Target, YbjN domain-containing protein from Bacteroidales: MRQEEIVNEIIKKCGNAEIIPSMGWHFMYNGRNFFYITGKDDGMIRFCIPHLVKADGYDVTQLSEAINDTNRSVKFIKVVKLDCGSVSLNYDHKTSPDETAADIVSHIITALDFASAYLLNKLKRK

Starting binder: QSAKSLFKGMDKFLTKHRGPGALATVARDFGIPPSKKPTEEFVSKMLKHLKDILSDDYFNEIMNN

Modelled complex:
């Protein structure tokens, strides 16, 4: 599966994509920053939502429980707190021989968006 | 299990985990016209997408309400 096929599907679904040298492609969807990370070996694709929240804005236990709940609730996605305090979502996909970019890219973006909204709602405590 | 029952299960689940109005928001994100009516077509399309995204345990929360 070629990079240009993936980027074409991003543009088709989201209406935008901007190349970021050395990293991949940035795009906006539903008010969130998404990245398609290039430079992976053939057979794997990575999308992410970086910096969804900063850990220092939340109680440690509240954040840990929300991350765990989100990771338990969705398939294929890892919600991670990085050492810098950034909370990001990653979707790593191992491609199959018969898959098309059209089927994979839309699902990945939709799933990441769902998971980000799920996490943000869990952090809206009263 | 009836379309009405599944519609209510989806709405309860999505409201609990995504907040008020989540059923309509998620439907739009899936490319499905939002519906207040529990039609078999709407429910079936929504559940297909939710099954692809949610873990089996959480999907079963919808199905077993």
């Amino acid at each position: 599966m070629r990079q240009e096929e993936i980027v074409n599907e991003i543009i088709k679904k989201c209406g935008n994509a901007e190349i970021i040298p050395s990293m991949g492609w940035h795009f906006m969807y539903n008010g969130r920053n998404f990245f398609y990370i290039t430079g992976k070996d053939d057979g794997m694709i990575r999308f992410c939502i970086p910096h969804l929240v900063k850990a220092d804005g939340y109680d440690v236990t509240q954040l840990s429980e929300a991350i765990n709940d989100t990771n338990r609730s969705v398939k294929f996605i890892k919600v991670v707190k990085l050492d810098c305090g950034s909370v990001s979502l990653n979707y790593d996909h191992k491609t199959s021989p018969d898959e098309t970019a059209a089927d994979i890219v839309s699902h990945i973006i939709t799933a990441l968006d769902f998971a980000s909204a799920y996490l943000l709602n869990k952090l809206k405590r009263k | 299990q009836s379309a009405k029952s599944l519609f209510k299960g989806m709405d309860k689940f999505l409201t609990k985990h995504r907040g008020p109005g989540a059923l309509a928001t998620v439907a739009r994100d899936f490319g499905i016209p939002p519906s207040k009516k529990p039609t078999e077509e709407f429910v079936s399309k929504m559940l297909k997408h939710l099954k692809d995204i949610l873990s089996d345990d959480y999907f079963n929360e919808i199905m077993n309400n």

All structures and outcomes here are computed predictions, not measurements.

## Mutant 1

Problem: How does D29H, in the binder's second helix, compare with the starting sequence?

Solution: It ranks far worse. Binder Asp29 hydrogen-bonds to target Asn30 but lies near the similarly charged Asp113. Histidine removes that charge, yet the mutant cannot be placed reliably on the target, suggesting that aspartate's fit outweighs any repulsion.

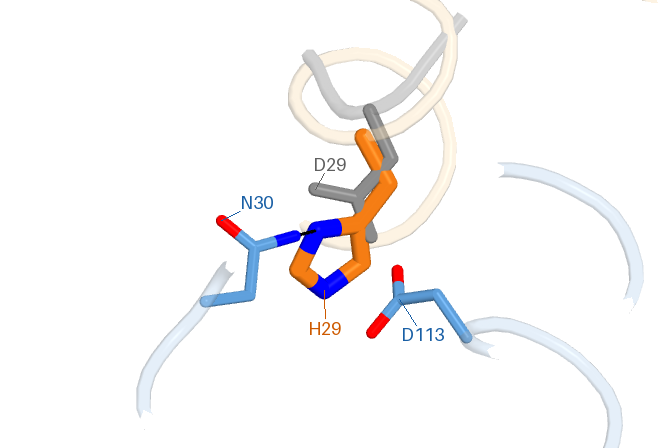
D29H beside target Asn30 and Asp113, with the old side chain gray, the new one orange and target residues blue. Dashes in these pictures mark polar contacts in a single prediction; only those that persist from model to model count as bonds in the text.

## Mutant 2

Problem: What does H17E do in the first helix?

Solution: Computed binding goes down. Binder His17 rests against target Tyr118 and Lys122 and hydrogen-bonds to both. Glutamate might suit the lysine, but it has no ring and probably cannot reproduce the packing. Its own contacts are uncertain.

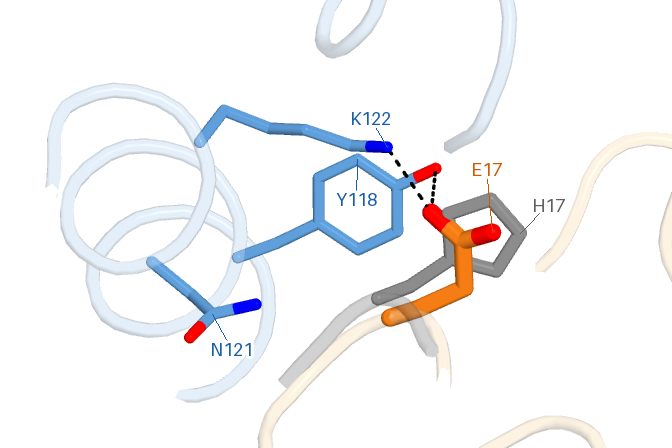
H17E with target Tyr118, Asn121 and Lys122.

## Mutant 3

Problem: How does K51E/L54Q/D56K, spanning the third and fourth helices, fare?

Solution: It is strongly disfavored by the calculation, and no dependable complex emerges. Binder Leu54 had touched target Phe114, while Asp56 formed a salt bridge and Lys51 a backbone hydrogen bond with target Lys75. Either the added polarity or the charge reversals could be responsible.

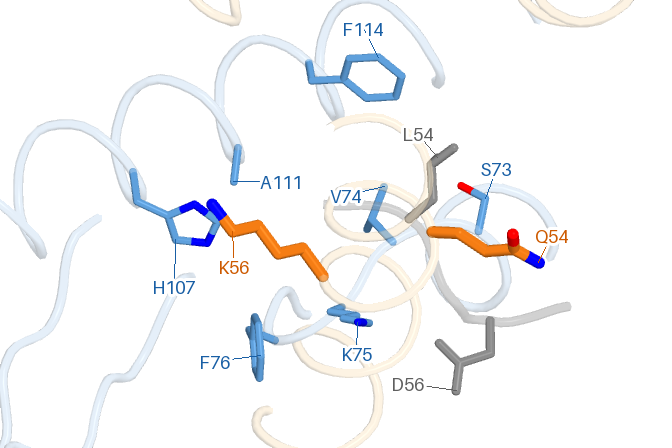
L54Q and D56K overlaid on the parent's pose, near target Lys75 and Phe114.

## Mutant 4

Problem: What follows from L14P/R18V/F30L in the first two helices?

Solution: A large predicted loss follows, leaving the binding mode unclear. In the parent sequence, Leu14 meets target Phe114, Arg18 meets Ala117 and Tyr118, and Phe30 meets Thr110. Helix-breaking proline is a plausible culprit, but these swaps cannot be judged separately.

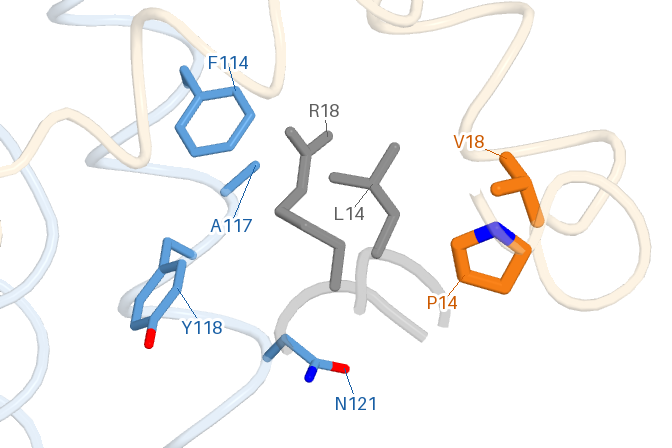
R18V and L14P superimposed on the parent's pose, with target Phe114, Ala117 and Tyr118.

## Mutant 5

Problem: Where does L14P/R18V/L54F rank?

Solution: It ranks far worse, without a trustworthy placement. Phenylalanine keeps binder loop position 54 hydrophobic for target Phe114, but the two swaps shared with the previous mutant may disrupt the first helix and mask its effect.

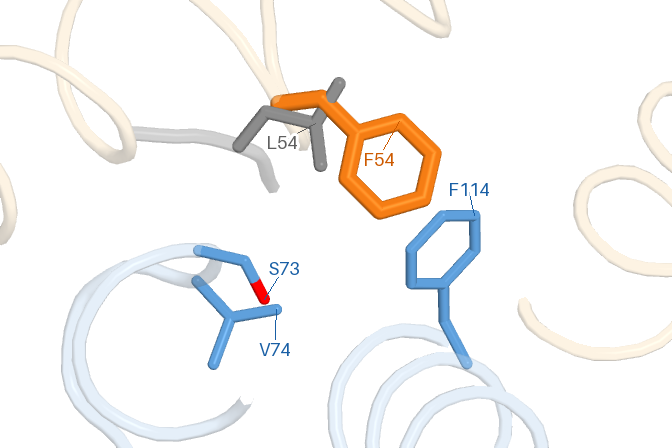
L54F laid onto the parent's pose, beside target Ser73, Val74 and Phe114.

## Mutant 6

Problem: Does G19Q/L54M/D56E raise or lower predicted affinity?

Solution: Predicted affinity is lower, and the binder's position becomes uncertain. Its loop residue Gly19 only grazes target Asn121, but may supply useful flexibility. The other swaps preserve hydrophobicity and charge while lengthening the side chains facing target Phe114 and Lys75, so shape may also matter.

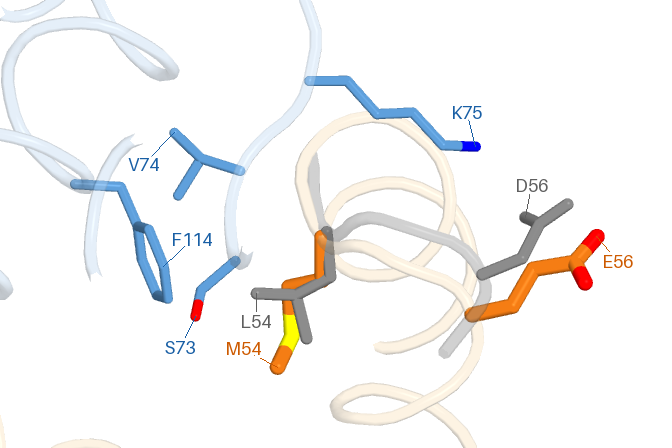
L54M and D56E near target Lys75 and Phe114.

## Mutant 7

Problem: What is the effect of L14Y in the first helix?

Solution: Computed binding drops sharply. Binder Leu14 nestles against target Phe114, where the larger, hydroxyl-bearing tyrosine may not fit. There is no reliable model of the mutant complex to confirm this.

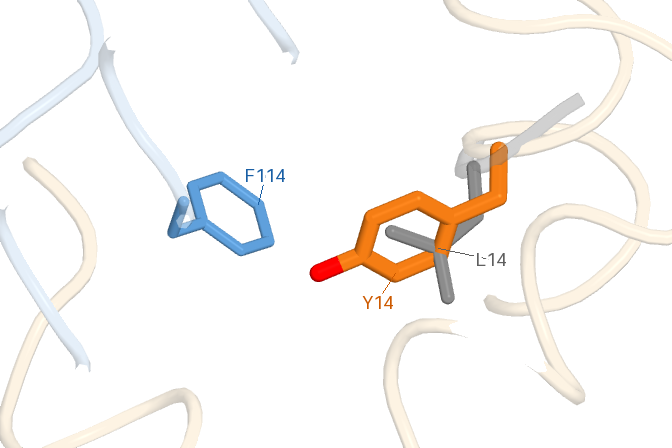
L14Y overlaid on the parent's pose, beside target Phe114.

## Mutant 8

Problem: How does the loop swap T39S fare?

Solution: It ranks about the same and is not kept. Neither threonine nor serine makes a lasting target contact here, so losing a methyl group plausibly matters little.

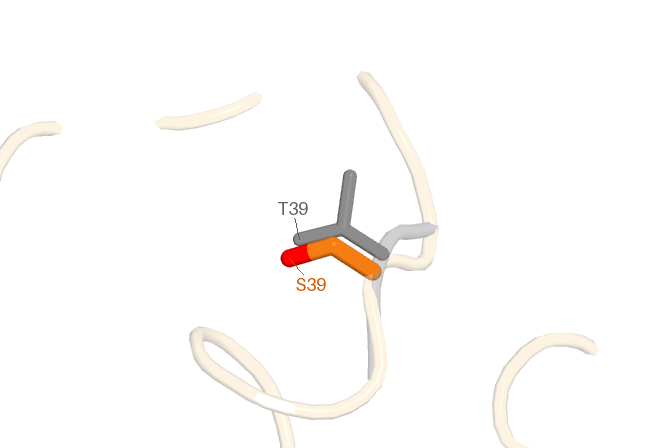
T39S, with no target residue close enough to draw.

## Mutant 9

Problem: What does T25R do in the second helix?

Solution: It brings a predicted gain and joins the parent sequence. Neither Thr25 nor Arg25 of the binder consistently touches the target, so contacts do not explain the result. Arginine's greater preference for helices is one possibility.

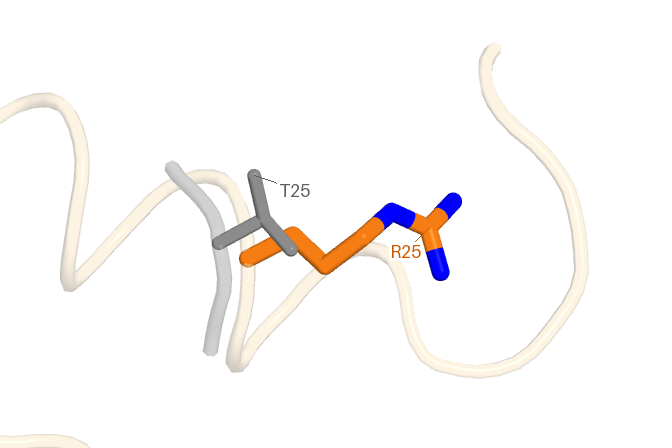
T25R, with no target residue within drawing range.

## Mutant 10

Problem: How does K16R/D29E/F30L compare with the parent sequence carrying Arg25?

Solution: It ranks far worse. In this parent, Phe30 lies against target Thr110 and Phe114, whereas Leu30 only brushes Thr110. Binder Glu29 remains near the negative target Asp113, and position 16 stays peripheral. Lost aromatic packing is a likely cause, though it is not tested alone.

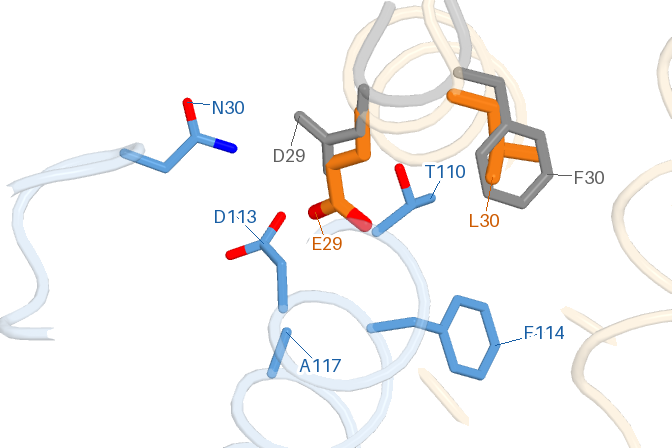
D29E and F30L with target Asn30, Thr110, Asp113 and Phe114.

## Mutant 11

Problem: What happens with I53M in the third helix?

Solution: Predicted affinity is lower. Binder Met53 keeps the backbone hydrogen bond to target Lys75 and the packing against Ala111 and Phe114. Elsewhere, binder Leu50 and His17 lose packing with target Phe114 and Lys122, respectively, while binder Arg18 and Asp29 gain contacts. These mixed changes give no clear explanation, though branched isoleucine may seat the helix better.

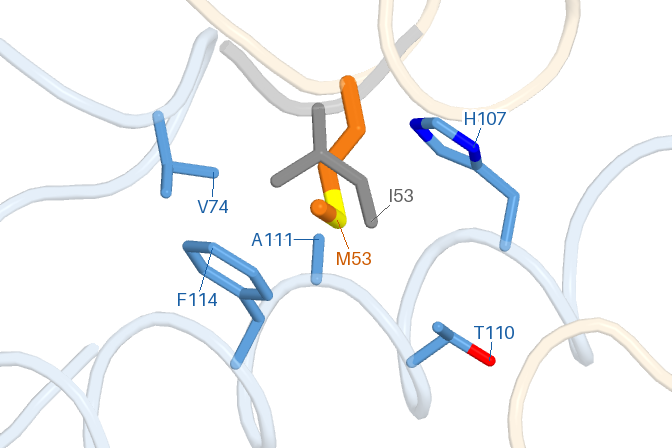
I53M among target Val74, His107, Thr110, Ala111 and Phe114.

## Mutant 12

Problem: How does the calculation treat R18P in the first helix?

Solution: It strongly disfavors the swap and finds no convincing complex. Proline probably distorts the helix and cannot replace binder Arg18 against target Ala117 and Tyr118.

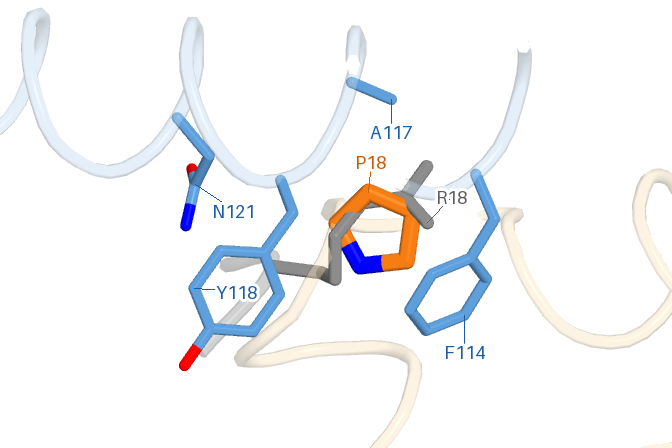
R18P near target Phe114, Ala117 and Tyr118.

## Mutant 13

Problem: What about R18T at the same position?

Solution: The predicted loss is large, and the mutant's contacts are unresolved. Short, polar and branched near the backbone, threonine may both weaken the helix and cover target Ala117 and Tyr118 less well than arginine's hydrocarbon stem.

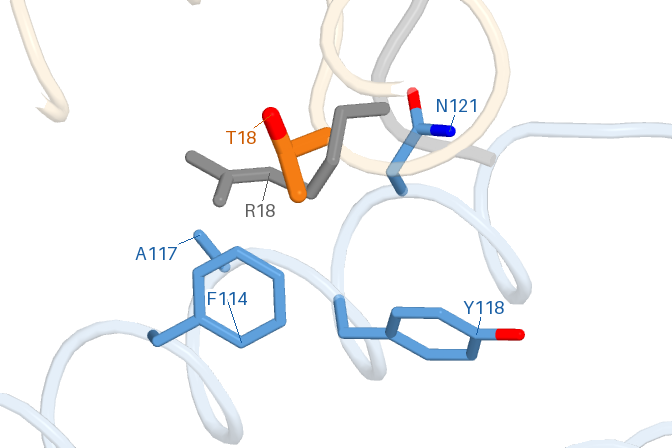
R18T near target Phe114, Ala117 and Tyr118.

## Mutant 14

Problem: Where does M10I/R18L/T39S rank?

Solution: It ranks better, and all three swaps enter the parent sequence. Binder Leu18 retains contact with target Ala117 and Tyr118 and also reaches Phe114. Binder Asp29 gains hydrogen bonds to target Lys13 and Tyr29, while His17 lets go of target Lys122.

Positions 10 and 39 make no steady target contact, and T39S alone was neutral. Hydrophobic, helix-friendly Leu18 is therefore a plausible contributor, but its effect is not separated from that of Ile10.

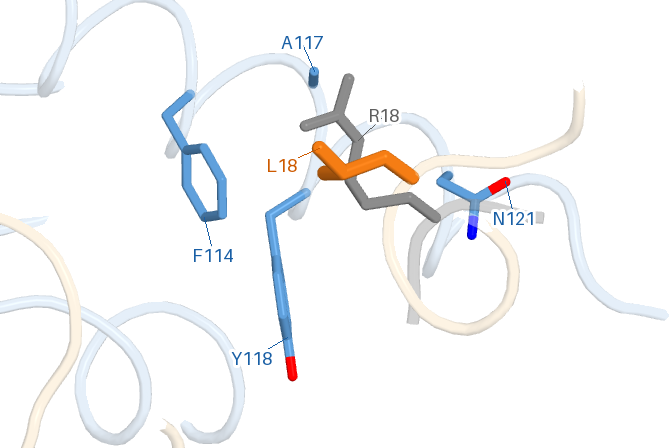
R18L beside target Phe114, Ala117 and Tyr118.

## Mutant 15

Problem: What does L18E/G19Y/L54Q do to the updated parent sequence?

Solution: Computed binding falls steeply, with no dependable placement. Binder Leu18 and Leu54 both touched target Phe114, and polar replacements probably suit that ring poorly. Tyrosine might also strain the loop at position 19.

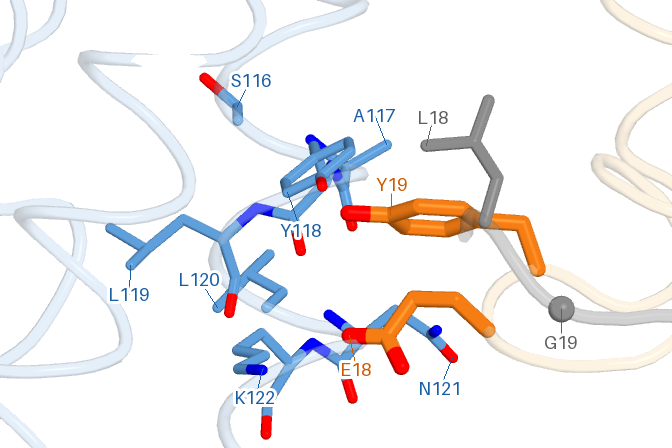
L18E and G19Y superimposed on the parent's pose, near target Ala117, Tyr118 and Asn121.

## Mutant 16

Problem: How does Y58R, in the fourth helix, fare?

Solution: It is favored by the calculation and kept. Binder Tyr58 hydrogen-bonded to target Asp69 and leaned on Arg72 and Ser73. Arg58 forms a salt bridge with Asp69, still touches Ser73, and hydrogen-bonds to Ser73 and Tyr118.

Binder Asp57 now pairs with target Arg72, and binder His17 regains its hydrogen bond to Lys122. These gains appear to outweigh both Arg58's closeness to the positive Arg72 and the lost salt bridge between binder Asp56 and target Lys75.

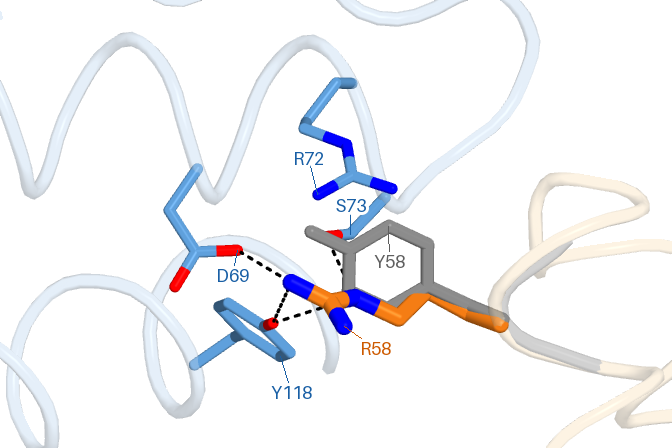
Y58R with target Asp69, Arg72, Ser73 and Tyr118.

## What the target wants

The best design carries M10I/R18L/T25R/T39S/Y58R and ranks far better than the start, with a confidently predicted interface.

Final binder: QSAKSLFKGIDKFLTKHLGPGALARVARDFGIPPSKKPSEEFVSKMLKHLKDILSDDRFNEIMNN

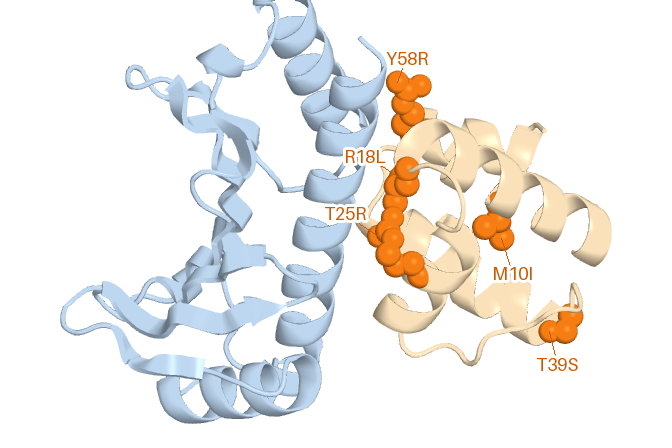
The final complex, with the target pale blue, the binder pale orange and side chains that differ from the start as orange spheres.

The predictions favor a close-fitting hydrophobic cluster around target Phe114, built from binder Leu14, Leu18, Val26, Leu50, Ile53 and Leu54, with aromatic Phe30 against target Thr110.

Around this core they favor specific polar partners: binder His17 for target Tyr118 and Lys122, Asp29 for target Tyr29 and Asn30, and the charged Asp57 and Arg58 for target Arg72 and Asp69, respectively. Binder Lys51, Ile53 and Ser55 hold target Arg72, Ser73 and Lys75 through hydrogen bonds involving the backbone.

Single swaps argue against tyrosine at binder position 14, glutamate at 17, proline or threonine at 18, histidine at 29 and methionine at 53. Less directly, the combined swaps suggest avoiding proline at 14, a smaller side chain at 30 and polar replacements for the leucines around target Phe114.